Interviewer: The binder covers a patch of loops and strands on the MSP domain of VAPYRIN-LIKE, a protein from Medicago truncatula.

The target sequence is: RLVKTEFNEVNLNFQKNQKCSSSFKLTNLMHTMSVAVSLTTTNPTTFSINKPLSVIPPLSSSTYTLHLTNLNQPPLSEPADVITVRTSMLPTGKATTDDLRRLFNKPGPHVFRDAVITVILV

The starting design, a 90-residue minibinder, is: MSEEDIKFAEEVLKKIKSESVKEFIRFSMEYLKELGEKGDDLRIELLEILQEYKEAKTEKEIKKANKKLDKLFKKINDRYWKAFDEEENQ

Computed backbone of the complex, before any changes:
């Protein structure tokens, strides 16, 4: 496990035809290496995340915001929607968005660690 | 990595208290597995560092092994990215 979450859940208050959002934090547990992060959701047309690809420096935290689009009905989800947190270690230094995309889209076996945050409506 | 190497590594991991150090070792093993023969020299270095953890009796000895592991992981990661770039350009 490369990152820690404060909670295993993120809560969103659904209101008809209104946008809503909620934030969550990831903390890099590695002392000397940056961690590359890819965030995806089970329902990407309904939910979006402000930083789907990011790098967290050693022993640092990053805050992410989950947005729910305007809907006239609650999202239909069975089972509950989740955010998948996929992580990998990076060498020190910078990685471009293009570098991160290449890393997380590499076909075949990969060196990743996954965690799940459950999305709770209402 | 051979099955014998994996068993040795798992034995040493049980003795290591730091979860951060354990993850470095696990990630190193996975990168070396993916590198195959291109990582054989680095695999040997990892096994030597694992032996140092196994024999360590003081915090000073553990910190020395940690420093070697950090340097090795950087080498492994750099070689992994280099191999990854070559694969994409073919």
């Amino acid at each position: 496990r490369l990152v820690k979450t404060e909670f295993n859940e993120v809560n969103l208050n659904f209101q008809k035809n209104q946008k809503c959002s909620s934030s969550f934090k990831l903390t890099n547990l590695m002392h000397t290496m940056s961690v590359a992060v890819s965030l995806t959701t089970t329902n990407p047309t309904t939910f979006s995340i402000n930083k789907p690809l990011s790098v967290i420096p050693p022993l640092s935290s990053s805050t992410y915001t989950l947005h729910l689009t305007n809907l006239n009905q609650p999202p239909l989800s069975e089972p509950a929607d989740v955010i998948t947190v996929r992580t990998s270690m990076l060498p020190t230094g910078k990685a471009t968005t293009d570098d991160l995309r290449r890393l997380f889209n590499k076909p075949g076996p990969h060196v990743f660690r996954d965690a799940v945050i459950t999305v709770i409506l209402v | 990595m051979s099955e014998e190497d994996i068993k040795f590594a798992e034995e040493v991991l049980k003795k290591i208290k730091s979860e951060s150090v354990k993850e470095f070792i696990r990630f190193s093993m996975e990168y070396l597995k993916e590198l195959g023969e291109k990582g054989d020299d680095l695999r040997i270095e990892l096994l030597e560092i694992l032996q140092e953890y196994k024999e360590a009796k003081t915090e000073k000895e553990i910190k020395k092994a940690n420093k070697k592991l950090d340097k090795l992981f950087k080498k492994i990661n750099d070689r992994y990215w280099k191999a990854f770039d070559e694969e994409e350009n073919q």

What does that surface offer?

Designer: The target presents nonpolar side chains, including L2, M33, M89, P91 and V111, alongside the positively charged R102, K106 and R113. The binder meets them with helices 2 and 4. All structures and binding changes here come from a computer model, not from measurement.

Interviewer: The first trial is E88->D on helix 4, where the glutamate rests against target R102 and forms a salt bridge with it. What happens?

Designer: It is predicted to be neutral, so the parent sequence, meaning the best design so far, stays as it is. Aspartate keeps the salt bridge, which suggests that the extra length adds little.

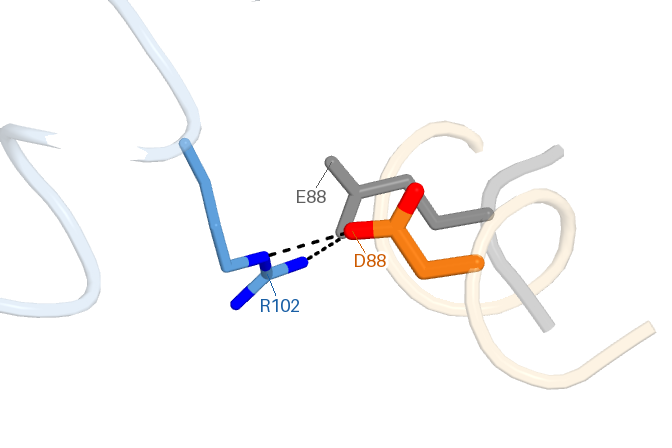
E88->D near target R102, with the old side chain gray, the new one orange and target residues blue. The close-ups each come from a single predicted structure, whose polar contacts are dashed; the text counts only contacts that most of the models share.

Interviewer: And F84->Q, a turn away? That ring lies against target R102 and K106.

Designer: This is also predicted to be neutral and is not kept. Glutamine leaves R102 but still touches K106 and hydrogen-bonds to it. Other contacts come and go, perhaps balancing out.

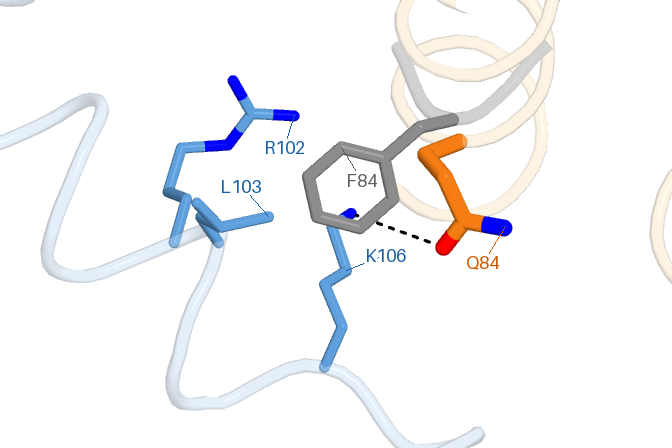
F84->Q with target R102, L103 and K106.

Interviewer: S20->I/E23->D changes helix 2. The serine grazes target L29, M30 and H31. The glutamate hydrogen-bonds to the backbone of target R1, touches L2 and M30, and pairs with R113.

Designer: The pair gives a predicted loss and is dropped. The model cannot place the binder reliably. Aspartate may be too short to reach both polar partners, but isoleucine could also be responsible.

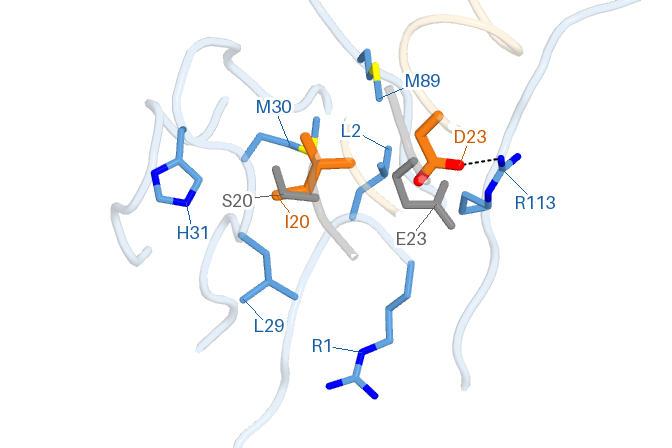
S20->I/E23->D with target R1, L2, L29, M30, H31 and R113.

Interviewer: What about E23->Y/Y31->I, replacing that same glutamate and a helix 2 tyrosine that leans on target V111?

Designer: It is predicted to be deleterious, and the parent sequence stands. Again no dependable arrangement emerges. Removing the charge that faces target R113 is a plausible cause, though the two substitutions cannot be separated.

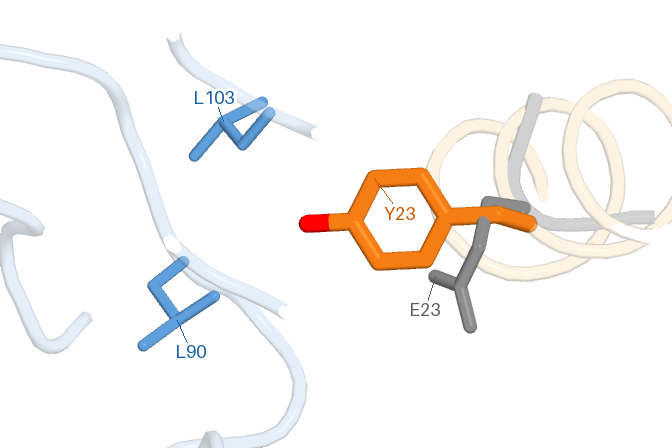
E23->Y near target L90 and L103, with the old binder overlaid on the new pose.

Interviewer: E34->L/W81->E involves both helices. The helix 2 glutamate forms a salt bridge with target K106, and the helix 4 tryptophan covers target L90 and L103.

Designer: Together they bring a predicted gain and enter the parent sequence. The binder shifts: its L34 meets target P109, while its E81 only brushes target H110. Binder S20 and Y80 gain hydrogen bonds to the backbones of target H31 and P109, respectively, and helix 4 gives up its salt bridges to target R102. The new seating may explain the gain, but neither substitution can be credited alone.

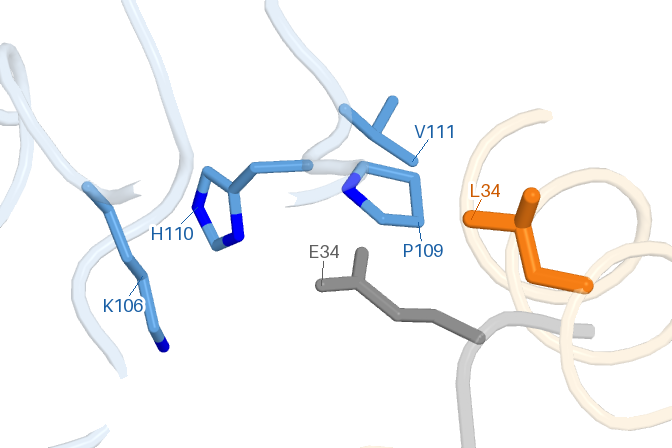
E34->L with target K106, P109, H110 and V111.

Interviewer: How does F27->D fare? This helix 2 ring sits among target L2, M89, V111 and R113.

Designer: The predicted loss is large, so phenylalanine stays. The binder's placement becomes uncertain. Even with an arginine nearby, a short carboxylate probably cannot replace a ring in such nonpolar surroundings, where shedding its water is costly.

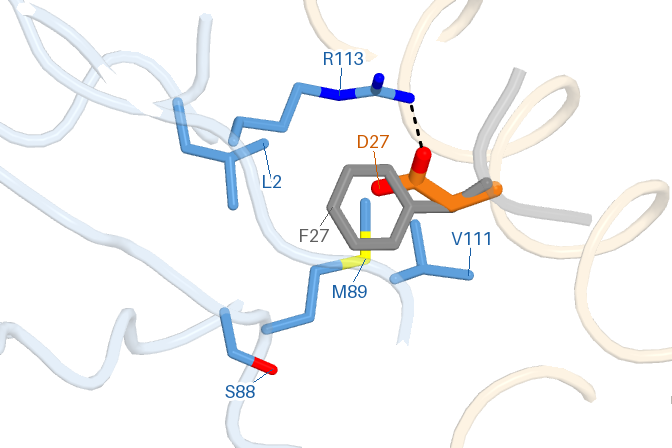
F27->D with target L2, S88, M89, V111 and R113.

Interviewer: On helix 4, N77->W replaces an asparagine that touches target P91.

Designer: That yields a large predicted gain and is carried forward. The partner is still P91, so the contacts alone do not explain the size. A likely reason is that the broad indole covers the proline ring much better than a small amide can.

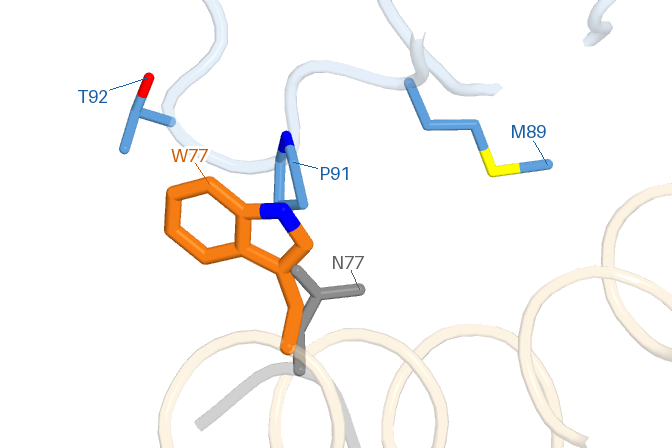
N77->W with target M89, P91 and T92.

Interviewer: E30->W puts tryptophan on helix 2, where glutamate touches target V111 and now forms a salt bridge with R113.

Designer: It is predicted to be strongly deleterious and is discarded. Tryptophan keeps the V111 contact but cannot form the salt bridge. That lost pairing, possibly with the added bulk, seems to outweigh contacts gained elsewhere.

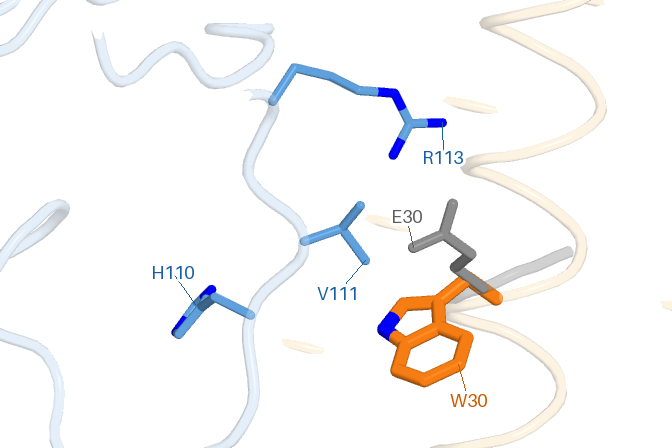
E30->W with target H110, V111 and R113.

Interviewer: What does F84->L do, now that the phenylalanine lies against target K106 and P107?

Designer: A slight predicted gain puts it into the parent sequence. Leucine retains only the K106 contact, so the contacts offer no clear reason for the advantage.

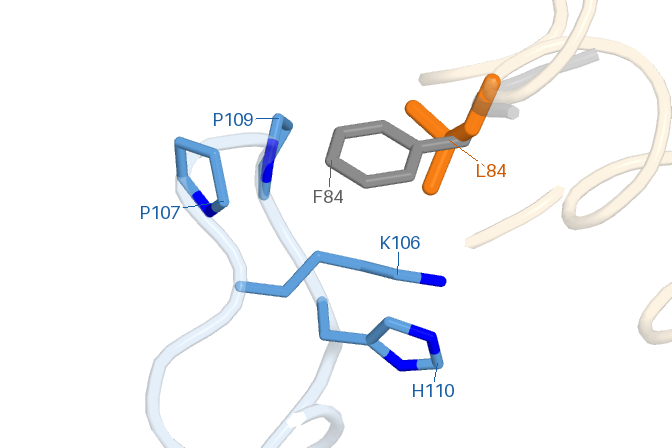
F84->L with target K106, P107, P109 and H110.

Interviewer: Nearby on helix 4 is Y80->I. The tyrosine rests on target P109 and hydrogen-bonds to its backbone.

Designer: The substitution is predicted to be neutral and is left behind. Isoleucine loses the hydrogen bond but touches both target P109 and H110, which may compensate.

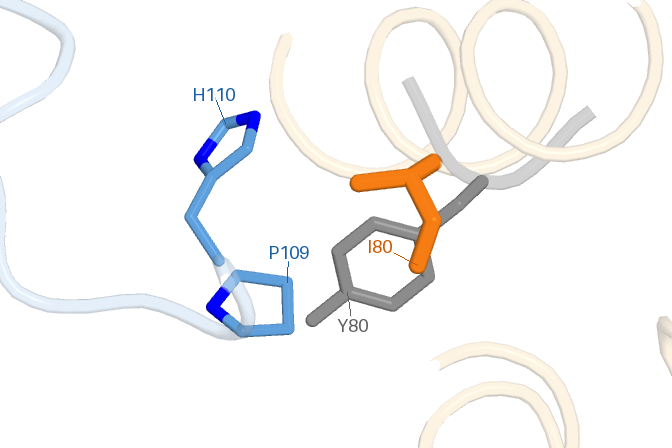
Y80->I with target P109 and H110.

Interviewer: And Y80->H, starting from the same tyrosine on target P109?

Designer: Histidine is predicted to be beneficial and is adopted. It keeps the backbone hydrogen bond without resting on the proline. Binder L34 also reaches target H110, and binder W77 reaches target L103 while leaving T92. A smaller hydrogen-bond donor may let its neighbours settle more comfortably.

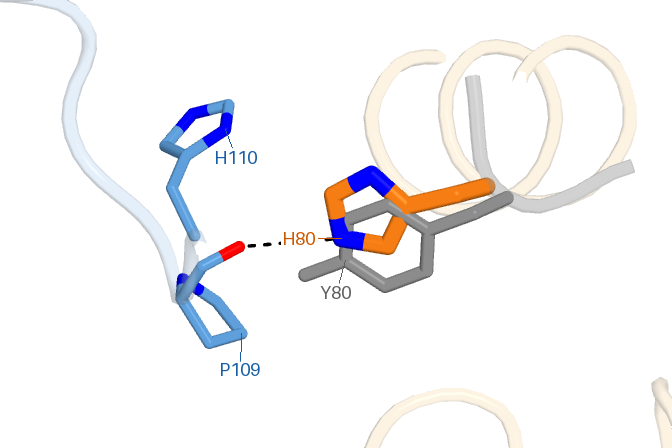
Y80->H with target P109 and H110.

Interviewer: F27->D comes up in this newer parent sequence, where the ring touches target L2, S88, M89, V111 and R113. Does the background matter?

Designer: Once more there is a large predicted loss, with no trustworthy placement, and the ring is retained. The improvements on helix 4 apparently cannot make up for it.

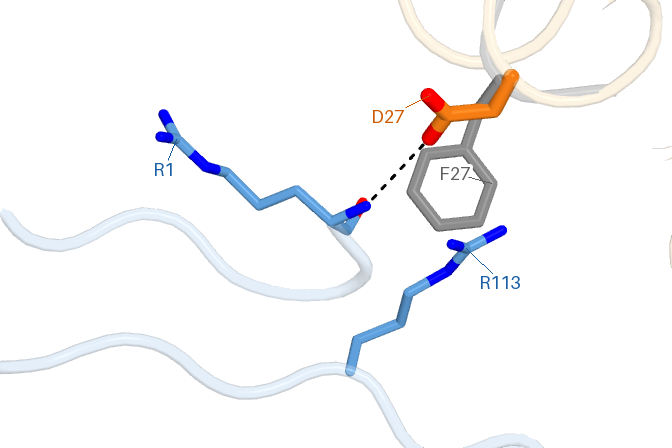
F27->D near target R1 and R113, with the old binder overlaid on the new pose.

Interviewer: What about L84->Q, replacing the leucine beside target K106?

Designer: It is predicted to be deleterious, so leucine remains. Glutamine keeps that contact and adds hydrogen bonds to target H110 and the P109 backbone. These may not repay the cost of taking an amide out of water. The result fits the earlier trials, in which glutamine matched phenylalanine and leucine edged past it.

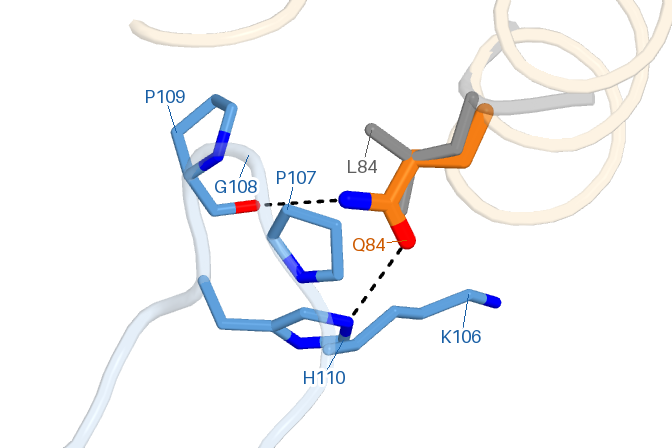
L84->Q with the target loop from K106 to H110.

Interviewer: E30->N puts an amide in place of the glutamate that touches target V111 and pairs with R113.

Designer: A predicted loss keeps it out of the parent sequence. Asparagine still meets V111, but the salt bridge is gone. Since both a large and a small uncharged replacement fall short here, the charge probably matters.

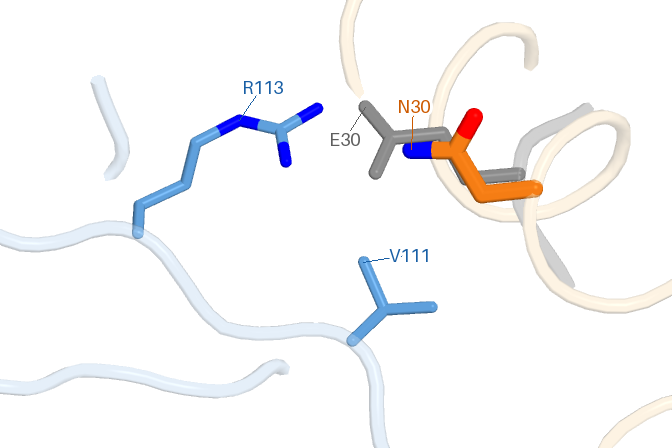
E30->N with target V111 and R113.

Interviewer: How about E23->W? The glutamate now lies against target R1, L2, M30 and R113, with its hydrogen bond to the R1 backbone and its salt bridge to R113.

Designer: This is predicted to be strongly deleterious and is rejected. Tryptophan touches the same residues but makes neither polar interaction, and binder E30 also loses its bridge to target R113. The site seems to need glutamate's charge and reach, consistent with the paired trials that put aspartate or tyrosine here.

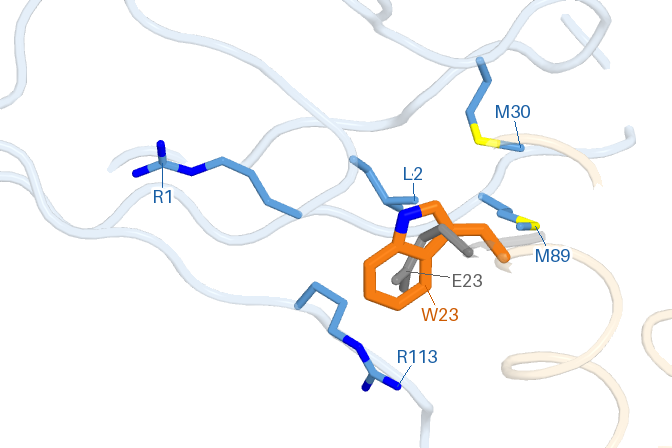
E23->W with target R1, L2, M30, M89 and R113.

Interviewer: D70->Y/W77->M alters helix 4. The aspartate hydrogen-bonds to target T32, and the tryptophan contacts target P91 and L103.

Designer: The result is a large predicted loss, and neither is kept. Tyrosine touches T32 without the hydrogen bond, and methionine holds only P91. Given tryptophan's earlier effect, its removal is a likely contributor, but this trial does not isolate it.

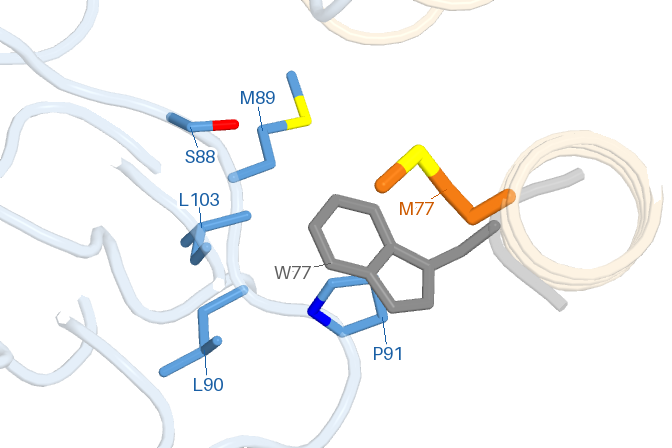
W77->M with target S88, M89, L90, P91 and L103.

Interviewer: On the same helix, F73->I replaces a ring lying over target M89 and P91.

Designer: Isoleucine is predicted to be deleterious, leaving the parent sequence unchanged. It touches target M33 and P91 but misses M89, while binder F27 loses target L2, S88 and R113. The shorter, branched side chain may unsettle the packing across both helices.

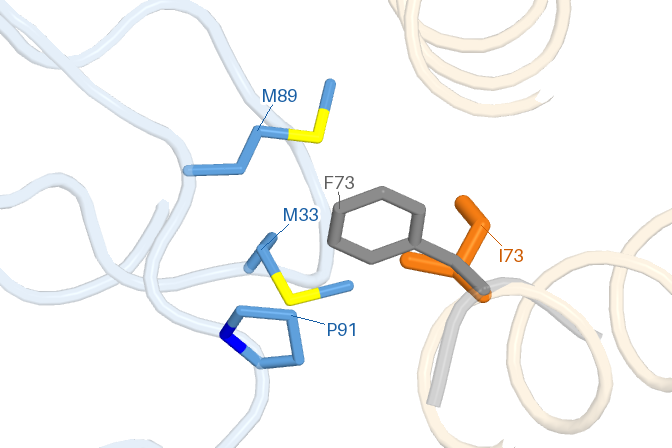
F73->I with target M33, M89 and P91.

Interviewer: What follows from H80->N, given the histidine's hydrogen bond to the backbone of target P109?

Designer: It is predicted to be neutral, so histidine stays. Asparagine makes the same bond, suggesting that a compact donor is enough and the ring is optional.

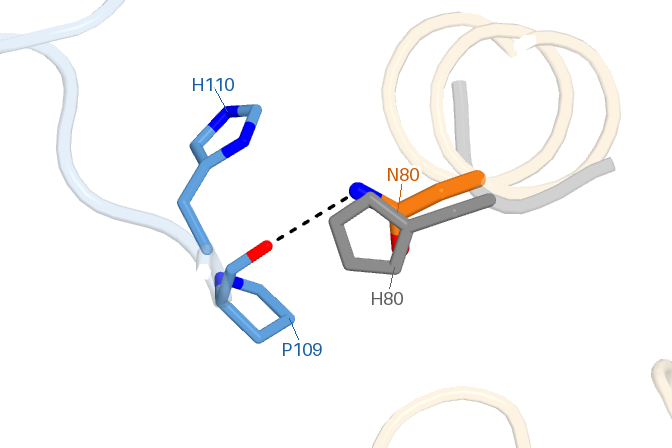
H80->N with target P109 and H110.

Interviewer: And A83->V, at a helix 4 position with no consistent contact with the target?

Designer: It earns a slight predicted gain and is kept. Valine makes no lasting contact either. Elsewhere, binder Y31 trades a hydrogen bond to the target's V111 backbone for one to H110, among other rearrangements. Any benefit is presumably indirect.

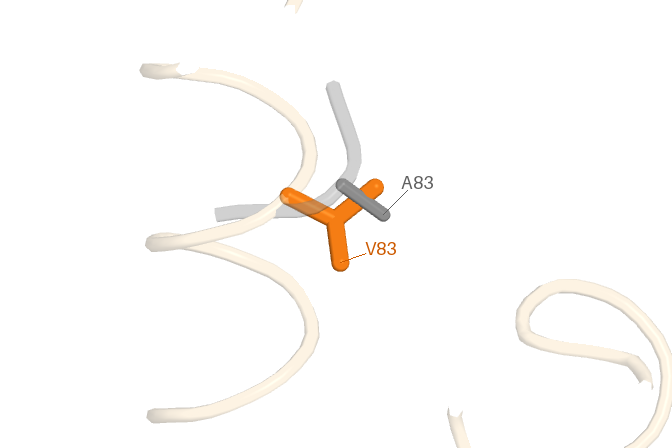
A83->V, with no target residue close enough to draw.

Interviewer: Which design ranks highest overall?

Designer: The one carrying E34->L/N77->W/Y80->H/W81->E/A83->V/F84->L. It shows a large predicted gain over the start, and its interface is modelled with confidence.

Its sequence is: MSEEDIKFAEEVLKKIKSESVKEFIRFSMEYLKLLGEKGDDLRIELLEILQEYKEAKTEKEIKKANKKLDKLFKKIWDRHEKVLDEEENQ

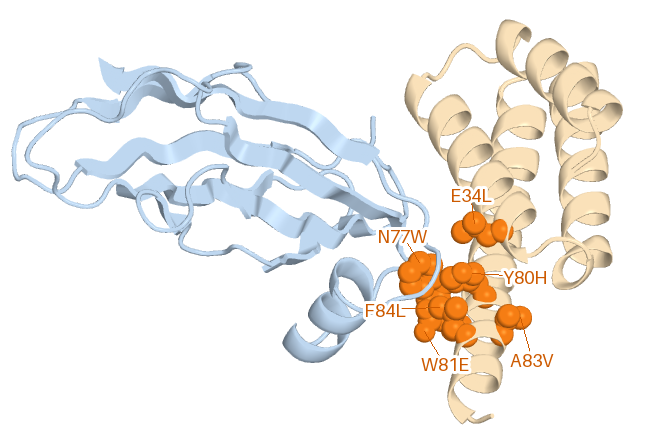
The whole final complex, with the target pale blue, the binder pale orange and side chains that differ from the start as orange spheres.

Interviewer: So what does this target want from a binder?

Designer: The predictions favor aromatic side chains over its nonpolar patch: binder F27 against target L2, M89 and V111, binder F73 over target M89 and P91, and binder W77 on target P91. Beside these, they favor glutamates at binder positions 23 and 30, both paired with target R113.

Along the target loop around P109, they favor a compact hydrogen-bond donor at binder position 80 and, mildly, leucine at 84. Leucine at 34 and glutamate at 81 are supported only as a pair, and valine at 83 adds a small predicted benefit.

They argue against putting an acid at binder position 27, shrinking the central aromatics, or trading either glutamate facing target R113 for an uncharged side chain, even a large one that preserves the packing.